The target is a bacterial DUF59 domain-containing protein.

Target sequence: MRDYNPLSILREPEHPKPDTPLEPPRAVQPVATTPATSPEASSSANSTLPKDFPPLDPAPGSVEERVAAAIKECYDPEIPVNIYELGLIYAIEVNADEHAMITMTLTAPNCPAAQSLPLEVQRRVEAVEGVNTAEVDITFFPQWTPDKMSDAAKLQLNIL

Starting nanobody, numbered sequentially along the chain: QVQLQESGGGLVQAGGSLRLTCALSERISDNYGMGWFRQPPGKEREFVASLRRRGEITHYTDSVKGRFTISRDNAENTLYLQMNSLKTEDTAVYYCAAYRNIGHPGGGRFMYWGQGTQVTVSS

Structure prediction before any mutation:
Amino acid sequence: MRDYNPLSILREPEHPKPDTPLEPPRAVQPVATTPATSPEASSSANSTLPKDFPPLDPAPGSVEERVAAAIKECYDPEIPVNIYELGLIYAIEVNADEHAMITMTLTAPNCPAAQSLPLEVQRRVEAVEGVNTAEVDITFFPQWTPDKMSDAAKLQLNIL
Amino acid sequence: QVQLQESGGGLVQAGGSLRLTCALSERISDNYGMGWFRQPPGKEREFVASLRRRGEITHYTDSVKGRFTISRDNAENTLYLQMNSLKTEDTAVYYCAAYRNIGHPGGGRFMYWGQGTQVTVSS
Repeated sequence: MRDYNPLSILREPEHPKPDTPLEPPRAVQPVATTPATSPEASSSANSTLPKDFPPLDPAPGSVEERVAAAIKECYDPEIPVNIYELGLIYAIEVNADEHAMITMTLTAPNCPAAQSLPLEVQRRVEAVEGVNTAEVDITFFPQWTPDKMSDAAKLQLNIL
Repeated sequence: QVQLQESGGGLVQAGGSLRLTCALSERISDNYGMGWFRQPPGKEREFVASLRRRGEITHYTDSVKGRFTISRDNAENTLYLQMNSLKTEDTAVYYCAAYRNIGHPGGGRFMYWGQGTQVTVSS
């Protein structure tokens, strides 16, 4: 009987023993002008896999926003939080041909959901208005950690 | 259908090297990625290295970058993991895997796992 317990990763995130009690405080804050200043526009570079976790921030009213909403209907079988809030989605891309590419991971490579969850994501995304076809690309790099959960998910799991 | 079998594990002193081999029982479609994973004692299985598309896309977990090299020999239907400068924290059961994305046409299982080979690094 295989005993997989994804909640074990939520109890005690690994904890390195850092300790630097004498770290001096960082420098002072700059004088903030009004935030109406438009920052330089940095267009996102098109890369195969995220190295850093850029925020998933679909534009309001976009197809990507509807795709994200559909993915929020998918749940990990062991953790009562949808997989979007759990931080399993690394990228959502919809091209001009209405093909959606979802880059996602799992809480562990041998997770029991590995066979079913990506199929559910693909089916739900294909049902979204503005999506003709969908692919789900599973990646194990970078590896998921509990720090990738949203604050709302951490609150729902009572991790405070 | 497709079976993966790891070999080459064993006991080695820290600083040493091992080469793991994963033999596939038959050729696998190019839409599968290949990877190595490990399960340290008492921990969950974790990612080590992966390669896709004839080796053009490779990834390594940070703790092995620069020490481990993943490679594939399509003519021999074999995946390798060269492990150099081994450390005691590299002790684990090492698994090879083949996995595909979802939504590509074609049959076959989403993921195939080998049975694992033990690597033990002593200080």

All structures and outcomes here were predicted by computation, and none was tested experimentally.

## Round 1

R52->S removed a CDR2 arginine that formed a salt bridge with the target's D137, and Y99->M replaced a CDR3 tyrosine resting on the target's F140. Predicted binding was much weaker, and the starting design remained the parent. The variant could not be placed reliably. Losing the charge pair, the aromatic contact or both could account for that.

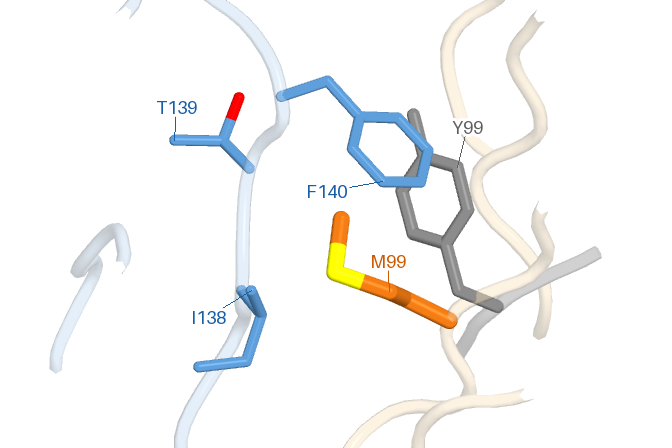
Y99->M near the target's I138, T139 and F140, with the old side chain gray, the new one orange and target residues blue. Here and below, any dashes link polar atoms that lie close in one sampled model; the text counts only contacts that most of the models share.

## Round 2

Y99->V again removed the ring against the target's F140. It came with I102->G, at a CDR3 residue that touched the target's P118, L119 and Q122 and made a backbone hydrogen bond with its V136. The predicted effect was strongly negative, and both were dropped. No dependable pose emerged, plausibly because two hydrophobic contacts shrank together.

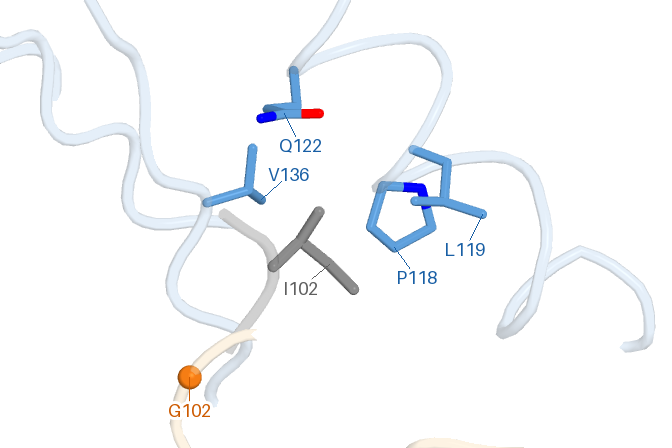
I102->G laid onto the parent's pose, beside the target's P118, L119, Q122 and V136.

## Round 3

N101->Y and G103->F put two rings into CDR3. The asparagine had hydrogen-bonded to the target's E135 and touched its V136 and D137, while the glycine only grazed its Q122, A134 and E135. Predicted binding fell sharply, so the parent stood. The binding mode was uncertain, and the rings may have crowded the target's strand.

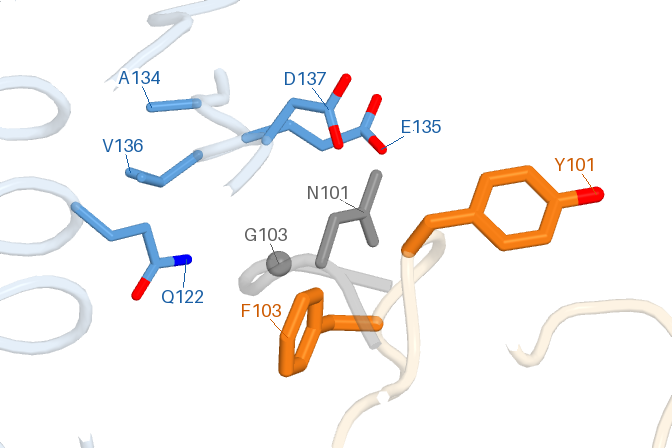
N101->Y and G103->F laid onto the parent's pose, near the target's Q122 and A134 through D137.

## Round 4

N101->S, made alone, shortened the side chain that met the target's E135, V136 and D137. Predicted binding was about the same, and the mutation was not kept. In a different pose, serine still touched and hydrogen-bonded to E135, suggesting that a small polar group sufficed.

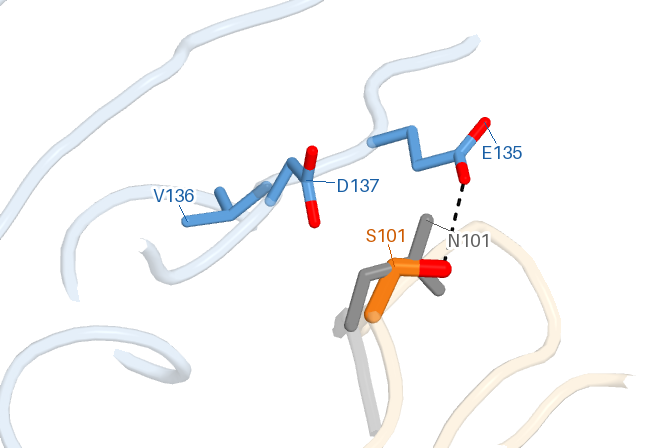
N101->S beside the target's E135, V136 and D137.

## Round 5

I102->E put a charge where isoleucine had met the target's P118, L119 and Q122. F110->M removed a CDR3 ring lying against the target's A114, Q115, P118 and I138. The predicted effect was heavily negative, and neither was retained. Without a trustworthy pose, one can only infer that this largely nonpolar patch disfavored a carboxylate, missed the ring, or both.

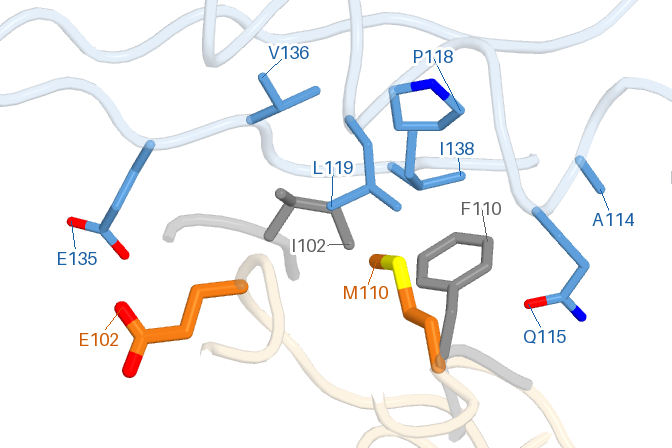
I102->E and F110->M laid onto the parent's pose, with target residues including A114, Q115, P118, L119 and I138.

## Round 6

Y99->W enlarged the ring on the target's F140, and R109->P replaced a CDR3 arginine with no steady target contact. Predicted binding became much stronger, and this variant became the parent.

In a shifted pose, W99 lay against the target's I138 and F140 and hydrogen-bonded to the I138 backbone. The binder's R52 also reached the target's T139. Tryptophan offers a broad face and a ring NH, a likely fit for a strand edge flanked by hydrophobic side chains. The new proline made no steady contact but may have stiffened the loop, so the credit could not be divided.

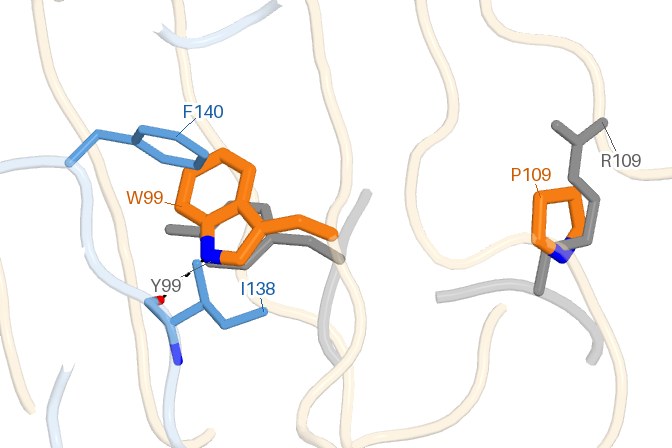
Y99->W and R109->P, with the target's I138 and F140.

## Round 7

R52->Y replaced the arginine on the target's D137 and T139. I102->M changed the residue against the target's P118, L119, Q122 and V136. Predicted binding was far weaker, and the round 6 parent stayed.

Y52 offered D137 only a neutral hydrogen bond. M102 kept P118, L119 and the backbone bond to V136, but no longer packed on Q122 or V136. As the pose moved, the binder's F47 and H59 lost hydrogen bonds to the target's Q143 and D52, respectively. The missing salt bridge was a plausible cause, though methionine may have contributed.

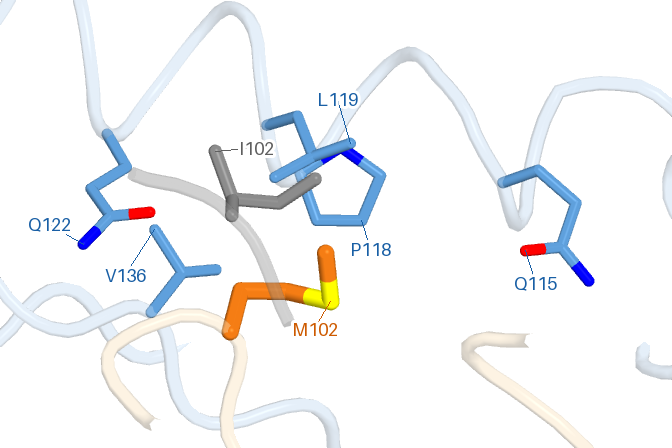
I102->M among the target's Q115, P118, L119, Q122 and V136.

## Round 8

N101->S returned, at a residue now touching the target's D137. With it came G103->I, where glycine had skimmed the target's Q122, A134 and E135. The predicted effect was positive, and both were carried forward.

The pose shifted, and I103 took over the former role of the binder's I102, contacting the target's P118, L119, V136 and I138 and pairing backbones with V136. I102 moved onto the target's D137. S101 hydrogen-bonded to D137 and to the I138 backbone, including a backbone-to-backbone bond. CDR3 apparently paired more fully with the strand while keeping an isoleucine against the helix. Serine alone had been neutral on an earlier parent, so the gain may have required the combination.

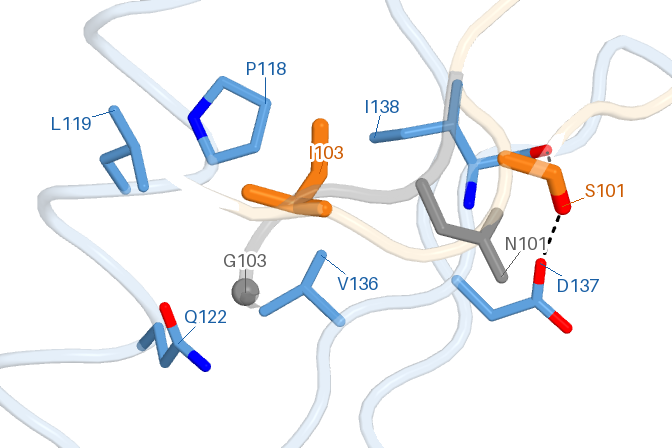
N101->S and G103->I, with the old binder laid onto the new pose, near the target's P118, L119, V136, D137 and I138.

## Round 9

G108->D added an acid at a CDR3 position that just brushed the target's Q115. Predicted binding hardly changed, and glycine was retained. The aspartate made the same marginal contact, probably leaving its charge in solvent.

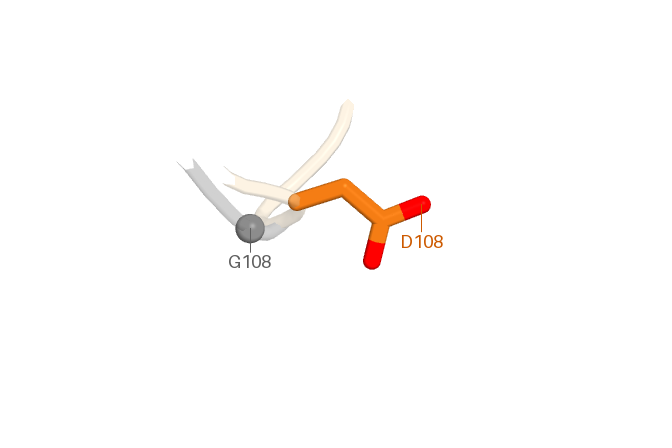
G108->D, with no target residue close enough to be drawn.

## Round 10

E56->K and I57->L altered two CDR2 residues, neither in steady contact with the target. The predicted effect was neutral, and the parent was unchanged. The new side chains found no steady partners either, which may explain why a charge reversal was tolerated. The pose shifted, bringing the binder's I102 against the target's E135.

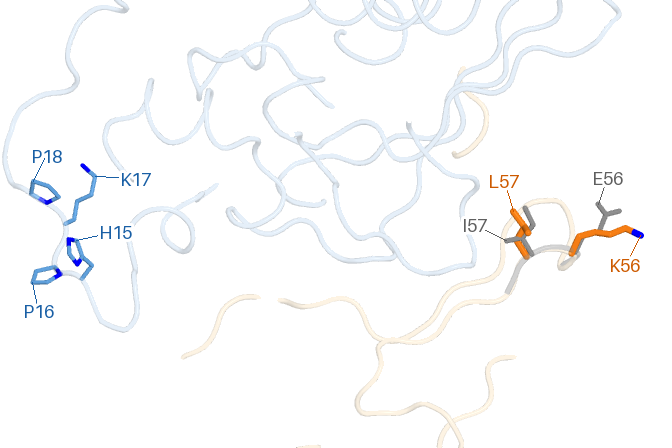
E56->K and I57->L near the target's H15, P16, K17 and P18.

## Round 11

I103->M changed the residue against the target's P118, L119, V136 and I138, and H104->Q changed a neighbor that barely reached L119. Predicted binding stayed level, so neither was adopted. In a shifted pose, M103 traded packing on V136 for the target's Q115 but kept the backbone bond, and Q104 remained peripheral. Another flexible or branched hydrophobic chain could seemingly do the job at 103.

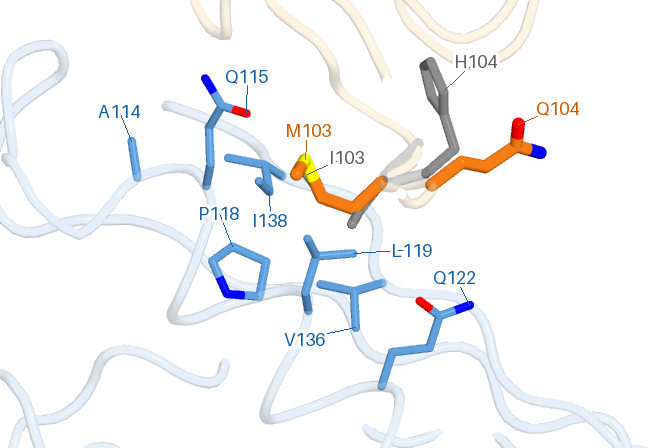
I103->M and H104->Q, with target residues including Q115, P118, L119, V136 and I138.

## Round 12

R52->Y again replaced the arginine on the target's D137 and T139, this time with I57->L at a position lacking steady contact. The predicted effect was strongly negative, and the pair was discarded. Y52 touched only T139, and in the shifted pose the binder's S101 lost hydrogen bonds to the target's D137 and I138. Since I57->L had been tolerated in round 10, losing the arginine was the likelier cause.

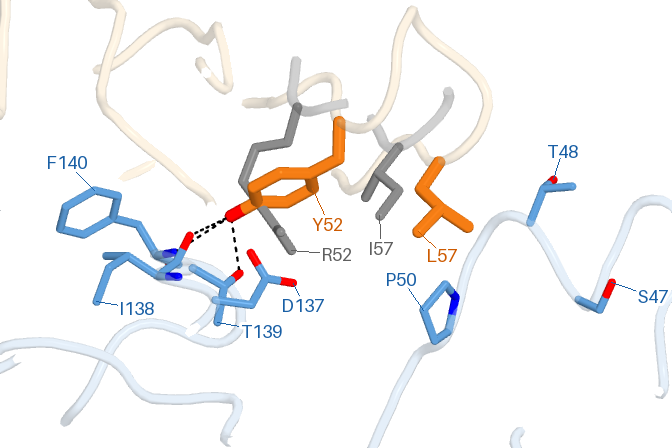
R52->Y and I57->L, with target residues including D137, I138, T139 and F140.

## Round 13

R52->T alone removed the salt bridge to the target's D137 and the contact with its T139. Predicted binding weakened greatly, and arginine stayed. Threonine made no steady contact. The pose moved, costing the binder's R53 its own salt bridge to D137 and its S101 a hydrogen bond to the target's I138. This isolated position 52, where a long, positive side chain appeared to hold the neighboring contacts in place too.

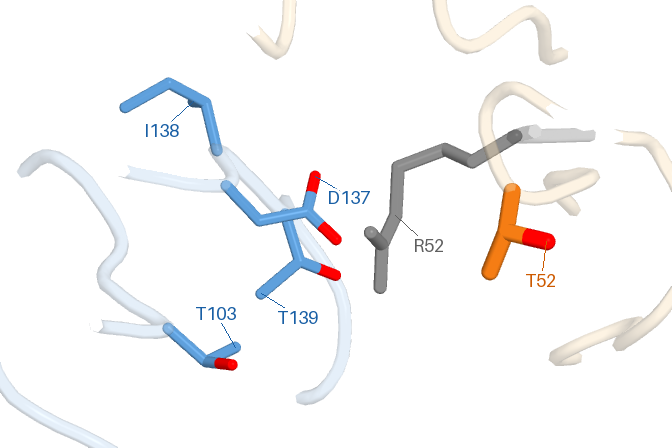
R52->T near the target's T103, D137, I138 and T139.

## Round 14

I102->V trimmed the residue on the target's D137, and P109->Y replaced a binder proline that grazed the target's Q115. Predicted binding was essentially unchanged, and the parent was kept.

In a shifted pose, V102 touched the target's E135. Y109 lay against the target's L106, A114, I138 and F140 and hydrogen-bonded to the backbone of the target's P109. However, the binder's F110 lost L106 and A114, and its S101 lost a bond to I138. The new ring seemed to take over existing contacts more than add to them.

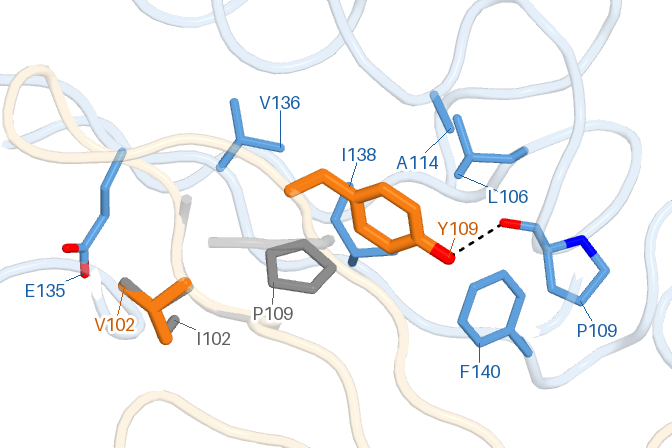
I102->V and P109->Y, with the old binder laid onto the new pose, near target residues including L106, A114, E135, I138 and F140.

## Round 15

R53->Y replaced a CDR2 arginine that touched the target's M101 and formed a salt bridge with its D137. P105->H replaced a CDR3 proline on the target's L119. Predicted binding came out much weaker, and both were rejected. Y53 hydrogen-bonded to D137, while H105 only skimmed the target's Q122. With the pose shifted, the binder's R52 lost the target's T139 and its I103 lost the target's I138, so both loops appeared disturbed.

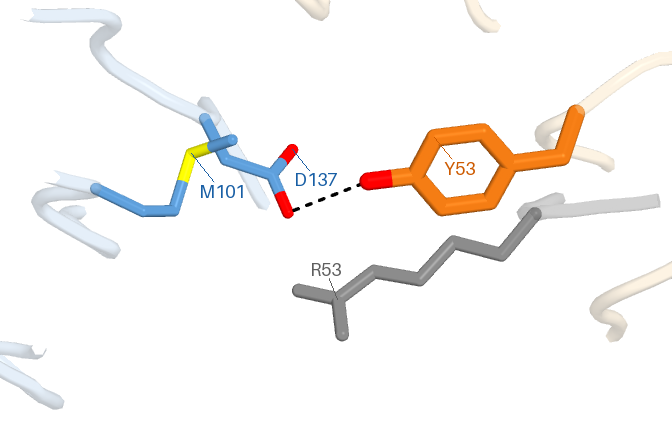
R53->Y beside the target's M101 and D137.

## Round 16

R53->Y was then made alone, at the same contacts with the target's M101 and D137. The predicted effect was negative, though less so than in round 15, and the parent held. In a shifted pose, tyrosine touched and hydrogen-bonded to D137, apparently a poor substitute for a charge pair. The comparison suggested that P105->H had added a cost of its own.

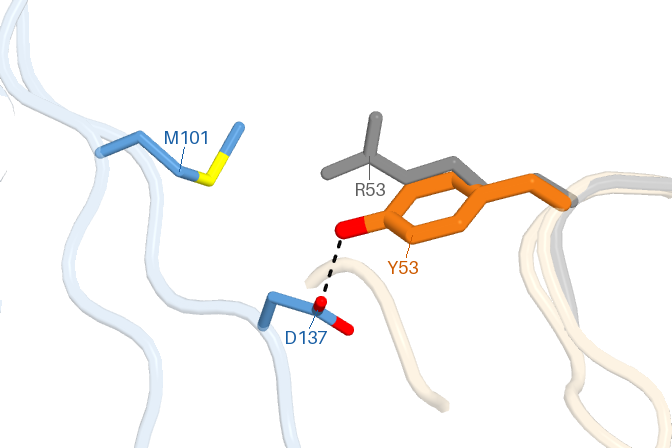
R53->Y, with the old binder laid onto the new pose, beside the target's M101 and D137.

## Round 17

E56->G removed a CDR2 side chain with no steady target contact. Predicted binding dropped steeply, and glutamate was retained. Glycine made no steady contact either, but the pose shifted. The binder's R53 and S101 lost their bonds to the target's D137, and its R52 lost the target's T139. Lysine had been tolerated here, so charge was an unlikely explanation. Glycine may instead have loosened the loop carrying the arginines.

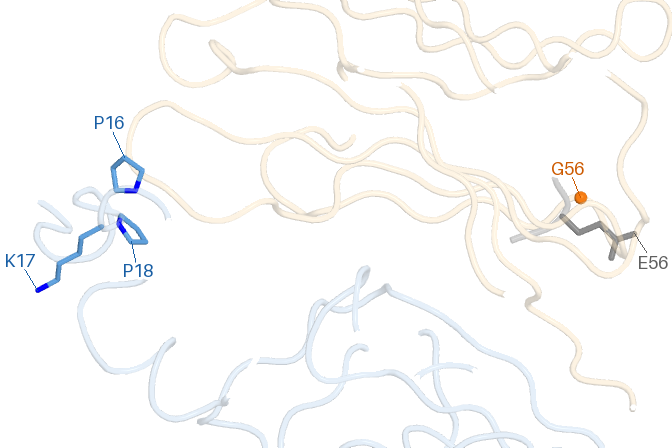
E56->G near the target's P16, K17 and P18.

## Round 18

M111->I put a branched side chain at a CDR3 position resting on the target's F140. Predicted binding was stronger, and the mutation was kept. I111 only lightly touched the target's P109 and F140, so its own contacts did not explain the gain. Elsewhere, the binder's R52 gained a hydrogen bond to the target's T139, and its G108 backbone gained one to the target's Q115. Isoleucine may have helped by constraining the loop.

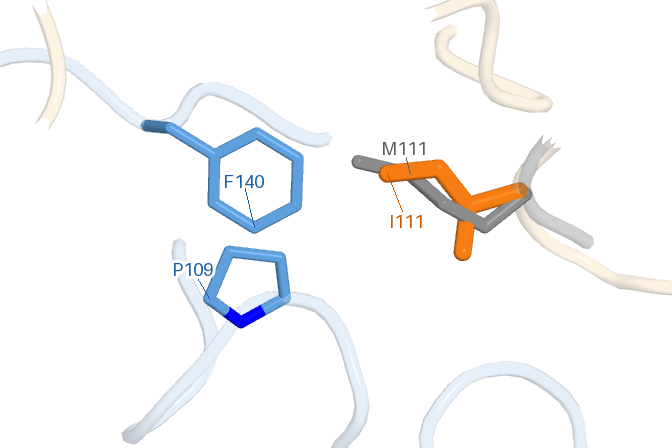
M111->I beside the target's P109 and F140.

## What the predictions favor

The round 18 design was the best overall, carrying Y99->W, N101->S, G103->I, R109->P and M111->I. Its interface was modelled with confidence, and its predicted binding was much stronger than at the start.

Final sequence: QVQLQESGGGLVQAGGSLRLTCALSERISDNYGMGWFRQPPGKEREFVASLRRRGEITHYTDSVKGRFTISRDNAENTLYLQMNSLKTEDTAVYYCAAWRSIIHPGGGPFIYWGQGTQVTVSS

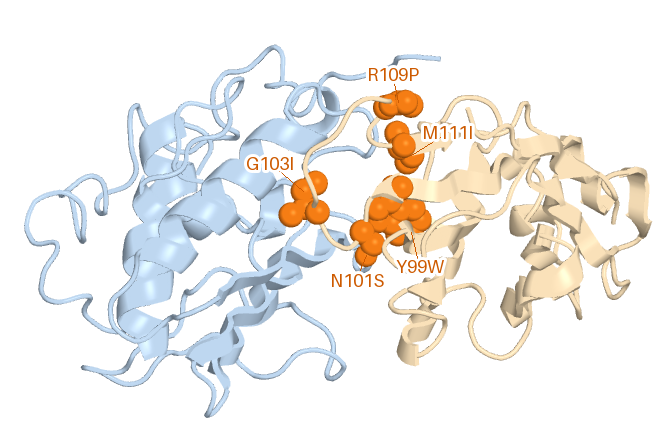
The final complex, with the target pale blue, the binder pale orange and side chains that differ from the start as orange spheres.

The predictions favored a CDR3 paired with the target's strand from V136 to I138, with tryptophan at binder position 99, a small polar residue at 101, and isoleucine or methionine at 103 against the target's P118 and L119. They also favored arginines at binder positions 52 and 53, both paired with the target's D137.

Aromatic residues surrounded the target's F140: the binder's W99 and F110 and, from the framework, F37 and F47, which were never varied. The binder's P105 covered the target's L119, and isoleucine was preferred to methionine at binder position 111. Changes at binder positions 57, 104 and 108 were tolerated without benefit.

The predictions argued against neutral replacements for either arginine and against glycine at binder position 56, even though that position had no steady contact. On the less certain evidence of paired mutations, they also disfavored losing the rings at binder positions 99 and 110, placing rings at both 101 and 103, and facing the target's helix with glycine or an acid.